Nanobody variants against an Imm40 family immunity protein from an unclassified Luteibacter

Target, possibly a single domain of the protein: MTLPSAYDDLLLNKGFSLSERFGIADIALRREDALVGADLLLHAGCVILGGDVYFKDGEHLSLAYANWFTDRKEGEDLADFVLRSHAHTVAYIANFPENAHHEALFSLVTPST

Starting nanobody: QVKLEESGGGLVQAGRSLRLSCAASEHLSSNSIIGWFRQAPGKERESVAVITSGRRLASYADSVKGRFTISRDNAKKTLYLQMNSLKPEDTAVYYCAAQSLSNPDRPSWGQGTQVTVSS

In silico complex, binder last:
């Protein structure tokens, strides 16, 4: 699946690069932006395999040591998997505990083309 | 598992409107994602419009943005899709779907309702 240009724009305009602190060629998003990203991926027919959580305290990024993943079930068709993985992602991001001391950021993992 | 039943499809001329309804067998209140999907002949089923739990704003596929509106009536356990300015490209079987987090199995899908838009 080709990722939608609106998703790339979201990452560019709203994302926090993980490369400087962690050496990871990936981008994390604030909660509300990550939820928008999840919907963009759903409408593009893209599965969300899972994601990772980071903390932001000012300019400092650290690992939250929290993640989620959704594996395809045996015999599950693509439409079911896309919707179920989206639902798991939204629930995880929306319900991730708030912290008064640092803000959670979320990176989303999609299949490579 | 919630049962979903679509209605309101039919044959309509381009530029006209239709409203689809999806009746649910139980309330779809918290921690559910509900929406409308469609499948044109020879194509994959694609999302059209969704409402996520917690009353977030609805989101739409680019191809329907500004023309379609999703809504729901929780008291009637019904999801709606208002389809304005219909185009021949909107011709498809339309499905409603729901995914509950308390039942993490497969999503629930309705049987589908055919929408055919003629020139």
């Amino acid at each position: 699946m080709t990722l939608p240009s609106a998703y790339d724009d979201l990452l560019l305009n709203k994302g926090f690069s993980l490369s400087e602190r962690f050496g990871i060629a990936d981008i994390a998003l604030r909660r509300e932006d990550a939820l928008v990203g999840a919907d963009l991926l759903l409408h593009a027919g893209c599965v969300i395999l899972g994601g990772d959580v980071y903390f932001k305290d000012g300019e400092h990024l650290s690992l939250a040591y929290a993640n989620w993943f959704t594996d395809r079930k045996e015999g599950e068709d693509l439409a079911d998997f896309v919707l179920r993985s989206h639902a798991h992602t939204v629930a995880y991001i929306a319900n991730f505990p708030e912290n008064a001391h640092h803000e959670a950021l979320f990176s989303l993992v999609t299949p490579s083309t | 598992q919630v049962k979903l039943e679509e209605s309101g499809g039919g044959l309509v001329q381009a530029g006209r409107s239709l409203r689809l309804s999806c009746a649910a067998s139980e309330h779809l209140s918290s921690n559910s994602i509900i929406g409308w999907f469609r499948q044109a002949p020879g194509k994959e089923r694609e999302s059209v419009a969704v409402i996520t739990s917690g009353r977030r704003l609805a989101s739409y596929a680019d191809s329907v943005k500004g023309r379609f509106t999703i809504s729901r009536d929780n008291a009637k356990k019904t999801l709606y899709l208002q389809m304005n300015s219909l185009k021949p490209e909107d011709t498809a079987v339309y499905y409603c779907a729901a995914q509950s987090l308390s039942n993490p199995d497969r999503p629930s899908w309705g049987q589908g309702t055919q929408v055919t838009v003629s020139s």

The site is mostly helical, with Asp39, Leu42 and His43 on one stretch of the target, Ala79 to Ala91 on another, and Lys73 in a loop. Numbering is sequential along each chain, and every mutation is in the nanobody. Nothing here is measured: structures are predicted, and binding changes reflect how a model rates each variant's interface.

Proline 104 to valine, in CDR3, is predicted to improve binding. Proline only grazes the target's Lys73 and Arg84, whereas Val104 makes a backbone hydrogen bond to Lys73. Replacing proline frees the backbone, which may let the loop settle. The mutation is kept.

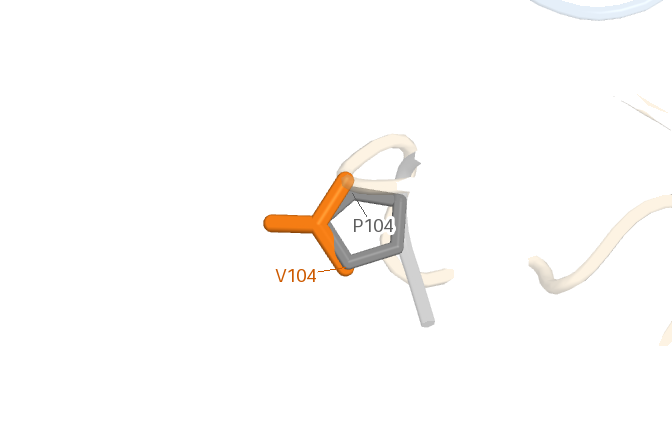
Proline 104 to valine, with no target residue near enough to draw; close-ups show old side chains gray, new ones orange and target residues blue. In every panel, a dashed line is a polar contact in that particular model; some don't hold up in repeat predictions, and the text doesn't count them.

Asparagine 103 to tyrosine with proline 107 to leucine, both in CDR3, ranks far lower. Asn103 normally hydrogen-bonds to the target's His88, and Pro107 rests against its Asp80 and Leu83. The variant has no reliable pose, and neither mutation can be singled out.

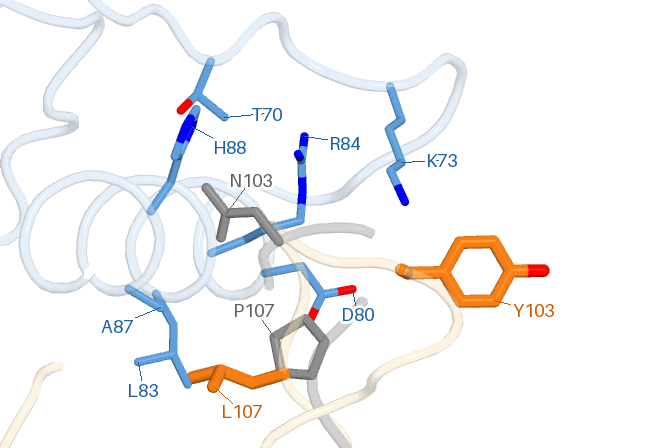
Asparagine 103 to tyrosine and proline 107 to leucine, overlaid on the earlier pose near target Asp80, Leu83 and His88.

Leucine 101 to isoleucine, also in CDR3, is predicted to bind worse. Leucine lies across the target's Ala87, Val90 and Ala91, while isoleucine only brushes Ala91. Branching closer to the backbone probably suits this nonpolar patch less well.

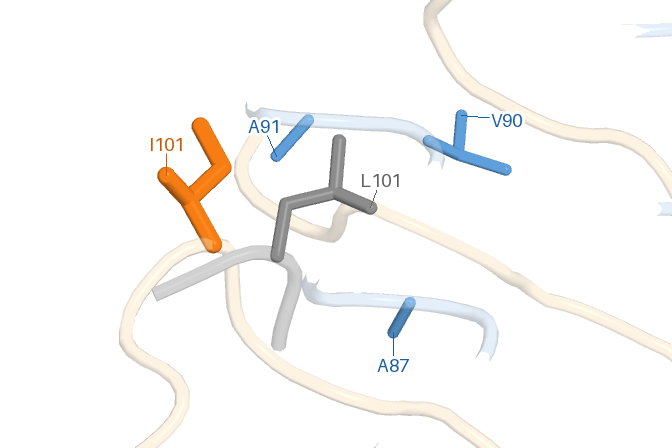
Leucine 101 to isoleucine, with target Ala87, Val90 and Ala91.

Arginine 106 to tyrosine with proline 107 to leucine is predicted to impair binding severely. In the best design so far, Arg106 touches the target's Lys73 and Glu76 and hydrogen-bonds to its Glu74 backbone. No dependable pose emerges. Leu107, common to both double mutants, is a suspect but is not tested alone.

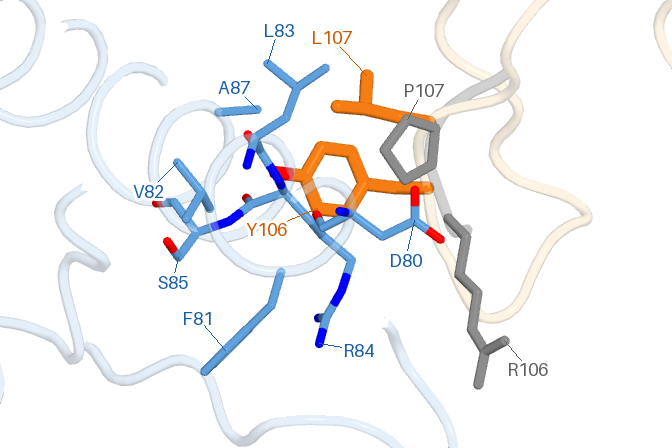
Arginine 106 to tyrosine and proline 107 to leucine, overlaid on the earlier pose near target Asp80, Leu83 and Arg84.

Proline 107 to lysine ranks lower. Lysine still meets the target's Asp80 but gives up Leu83, and the binder's Val104 loses its hydrogen bond to Lys73. The positive charge forms no salt bridge that might offset these losses.

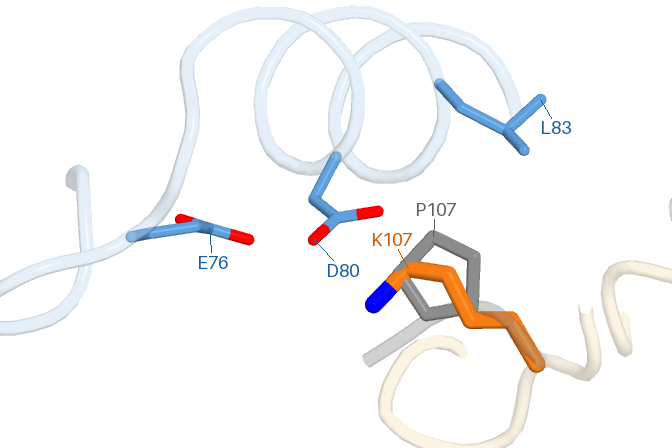
Proline 107 to lysine, with target Glu76, Asp80 and Leu83.

Serine 32 to isoleucine with isoleucine 33 to valine, in CDR1, is predicted to bind better. Ser32 has no stable contact, whereas Ile32 covers the target's Ala87 and Val90, previously met by Ile33. The pose shifts, and Val33 lies against target Leu42 and Leu83. Spreading nonpolar contact over both helical stretches plausibly helps, though credit cannot be divided. Both mutations carry forward.

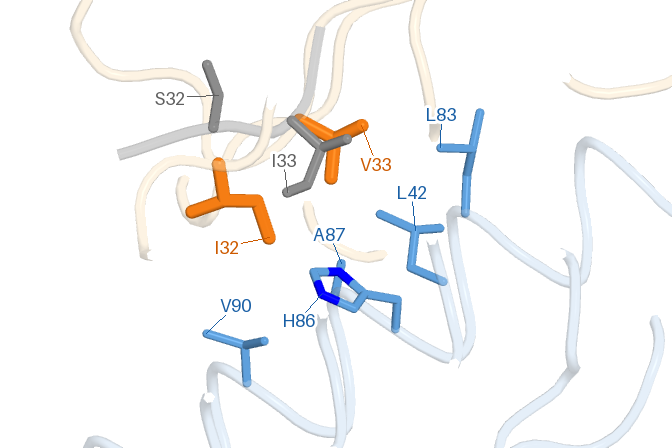
Serine 32 to isoleucine and isoleucine 33 to valine, with the old binder overlaid on the new pose near target Leu42, Leu83, Ala87 and Val90.

Glycine 54 to arginine in CDR2, with arginine 106 to leucine in CDR3, ranks far lower. Gly54 only skims the target's Asp39, and Arg106 by now has no lasting contact. The model cannot place the variant with confidence, and these sparse contacts do not explain the drop.

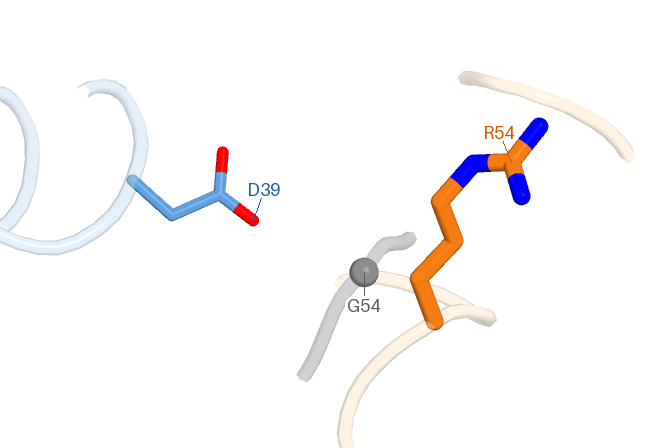
Glycine 54 to arginine, overlaid on the earlier pose beside target Asp39.

Threonine 52 to arginine in CDR2, with proline 107 to arginine, is predicted to impair binding. Arg52 replaces a hydrogen bond to the target's Asp39 with a salt bridge. Arg107 pairs with target Asp80 but comes close to the like-charged Arg84. The pose moves and the binder's Ile32 loses its packing, so two salt bridges bring no net gain.

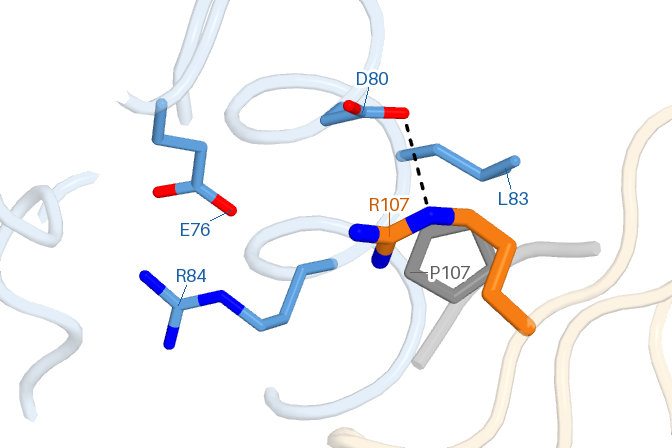
Proline 107 to arginine in the double mutant, with target Glu76, Asp80, Leu83 and Arg84.

Leucine 57 to methionine, in CDR2, leaves predicted binding essentially unchanged. Neither side chain holds a steady contact with the target, and leucine stays.

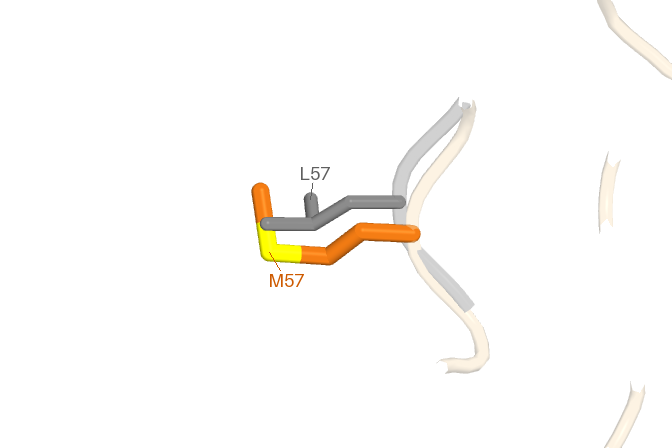
Leucine 57 to methionine, with no target residue near enough to draw.

Threonine 52 to lysine is predicted to bind far worse. Threonine sits against the target's Asp39 and hydrogen-bonds to it, while the lysine variant has no trustworthy pose. A long side chain may fit poorly here even when its charge is complementary.

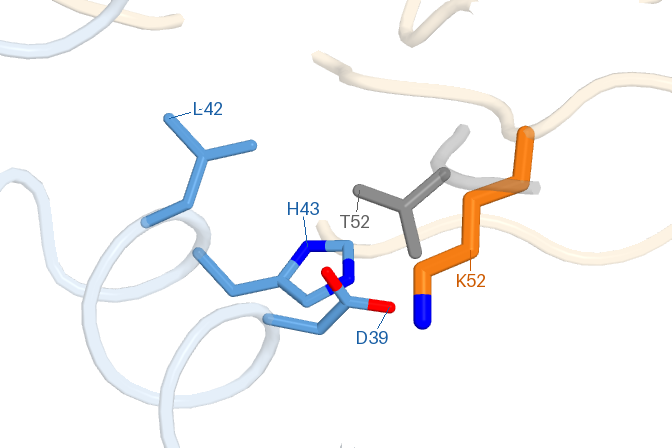
Threonine 52 to lysine, overlaid on the earlier pose near target Asp39, Leu42 and His43.

Proline 107 to arginine alone ranks about level with the best design so far. Arginine keeps contact with the target's Asp80 and Leu83 and adds a salt bridge to Asp80, perhaps offsetting the packing lost by the binder's Ile32. This points to Arg52 as the likelier liability in the earlier pair. Proline stays.

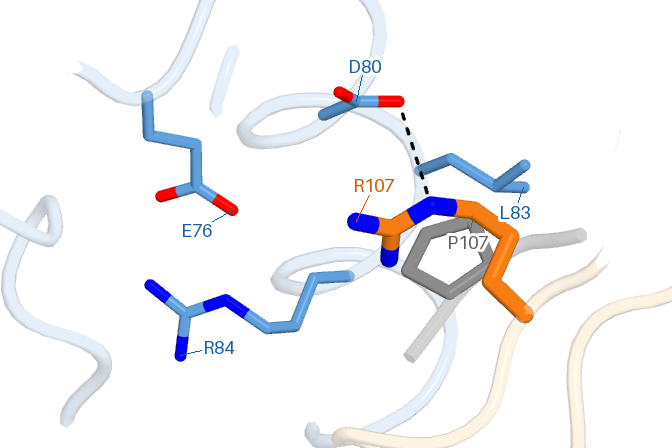
Proline 107 to arginine alone, with target Glu76, Asp80, Leu83 and Arg84.

Proline 107 to valine ranks far lower. Proline touches the target's Asp80, Leu83 and Arg84, but valine meets only Leu83. The pose shifts, and the binder's framework Arg45 loses a salt bridge to Asp77. Nonpolar character alone seems insufficient at 107.

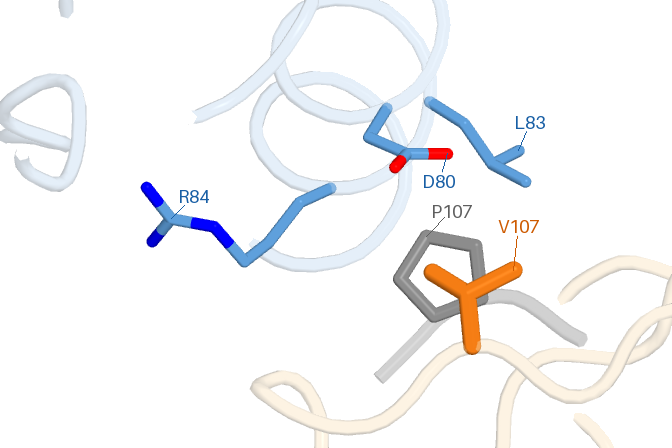
Proline 107 to valine, with target Asp80, Leu83 and Arg84.

Valine 50 to histidine, in CDR2, is predicted to impair binding greatly. Valine nestles against the target's His43, and the variant cannot be positioned reliably. A larger, polar ring may crowd this spot.

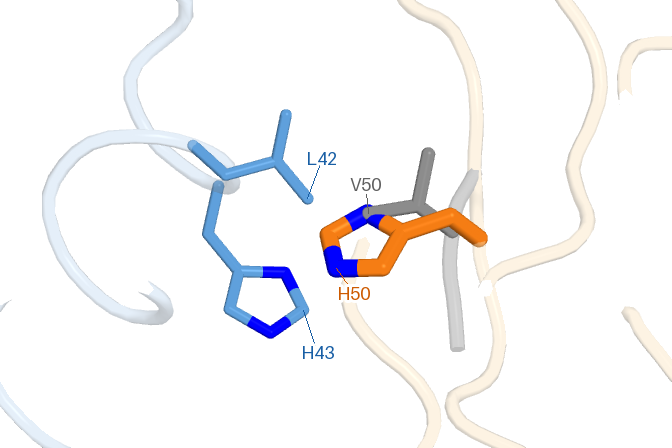
Valine 50 to histidine, overlaid on the earlier pose near target Leu42 and His43.

Glutamine 99 to valine, in CDR3, is predicted to bind far better. Glutamine contacts the target's Ala87, while valine meets both Leu83 and Ala87. The pose adjusts, bringing the binder's Ile32 onto Ala91 and restoring a hydrogen bond from its Ser47 to the Leu42 backbone. A compact nonpolar group probably suits this surface better than an amide. The mutation is kept.

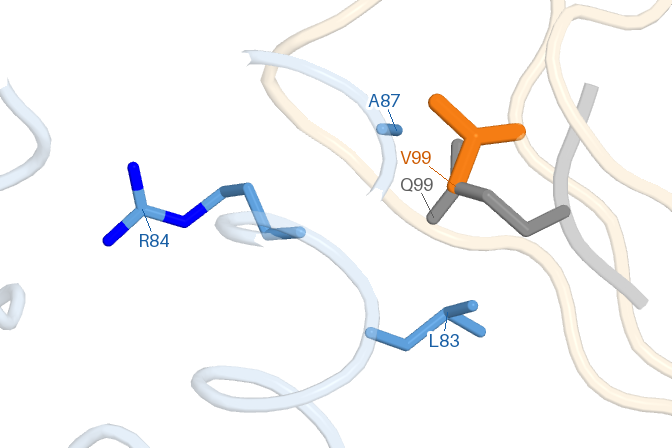
Glutamine 99 to valine, with target Leu83, Arg84 and Ala87.

Valine 99 to leucine ranks far lower. Leucine touches the same target residues, Leu83 and Ala87, but the binder's Val104, Pro107 and Trp109 lose contacts with His88, Arg84 and Ala79 respectively. The extra length may push CDR3 away from the helix.

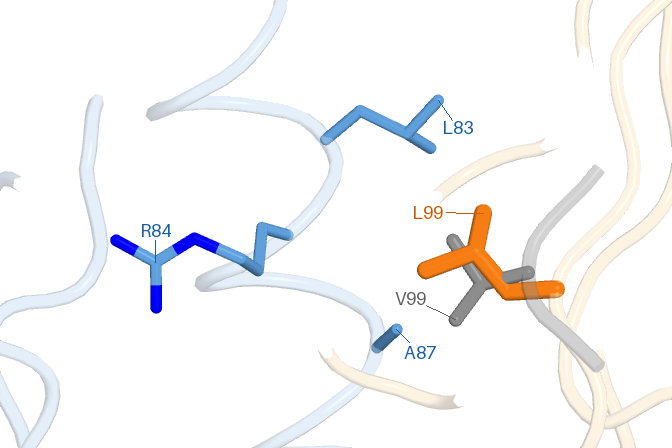
Valine 99 to leucine, with target Leu83, Arg84 and Ala87.

Arginine 106 to asparagine makes little difference to predicted binding. Both side chains merely graze the target's Lys73, so the charge appears dispensable in this pose. Arginine is retained.

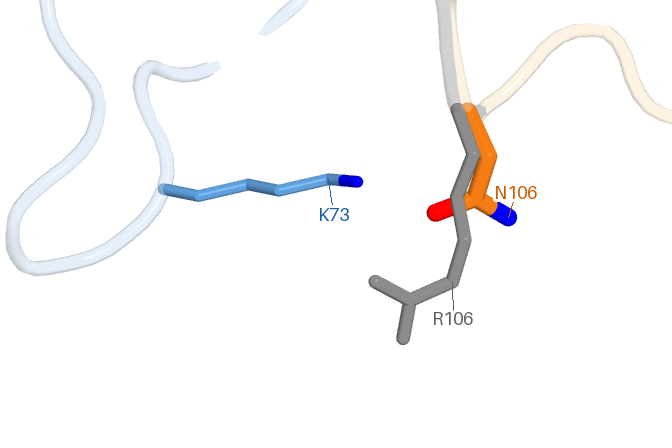
Arginine 106 to asparagine, with target Lys73.

Serine 59 to threonine, in CDR2, is predicted to bind worse. Threonine preserves the hydrogen bonds to the target's Asp39 and His43, but the binder's Arg55 loses packing against Asp39 and its Tyr60 loses a backbone hydrogen bond to His43. The added methyl may disturb these neighbours.

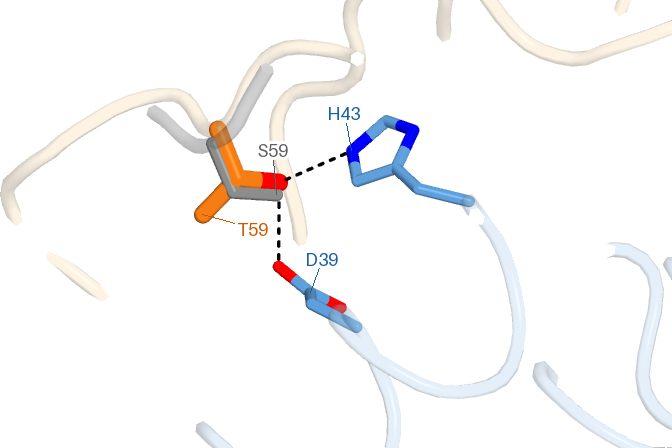
Serine 59 to threonine, with target Asp39 and His43.

The best design overall carries serine 32 to isoleucine, isoleucine 33 to valine, glutamine 99 to valine and proline 104 to valine. It ranks far above the start, with a confidently predicted interface.

Final nanobody: QVKLEESGGGLVQAGRSLRLSCAASEHLSSNIVIGWFRQAPGKERESVAVITSGRRLASYADSVKGRFTISRDNAKKTLYLQMNSLKPEDTAVYYCAAVSLSNVDRPSWGQGTQVTVSS

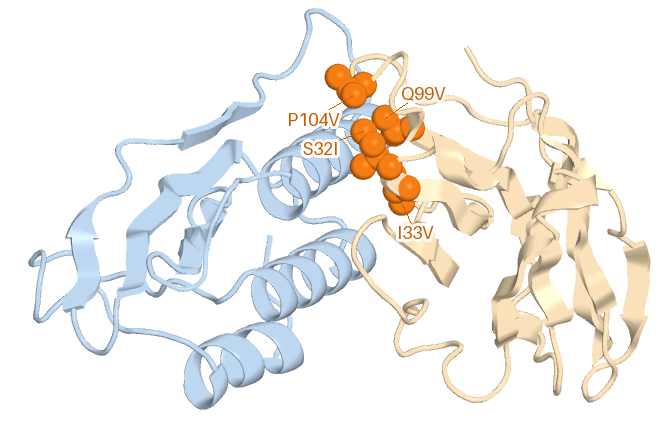
The final complex, target pale blue and binder pale orange, with side chains that differ from the start as orange spheres.

On the target's helix around Leu83, Ala87, Val90 and Ala91, the predictions favor nonpolar side chains of closely matched shape: valine at binder position 99, and isoleucine at 32 paired with valine at 33. The binder's Phe37 and Trp109 also cover Leu83. In CDR3, they prefer leucine to isoleucine at 101, valine to proline at 104, and proline at 107, matched only by arginine.

Around the target's Asp39, Leu42 and His43, the predictions favor keeping the binder's small hydrogen-bonding residues, Ser47, Thr52 and Ser59, beside a compact Val50, with Arg55 supplying the salt bridge to Asp39. They count against extra bulk at binder positions 50, 59 and 99, long cations at 52, and lysine or valine at 107. Positions 57 and 106 tolerate the single mutations tried, with no predicted gain.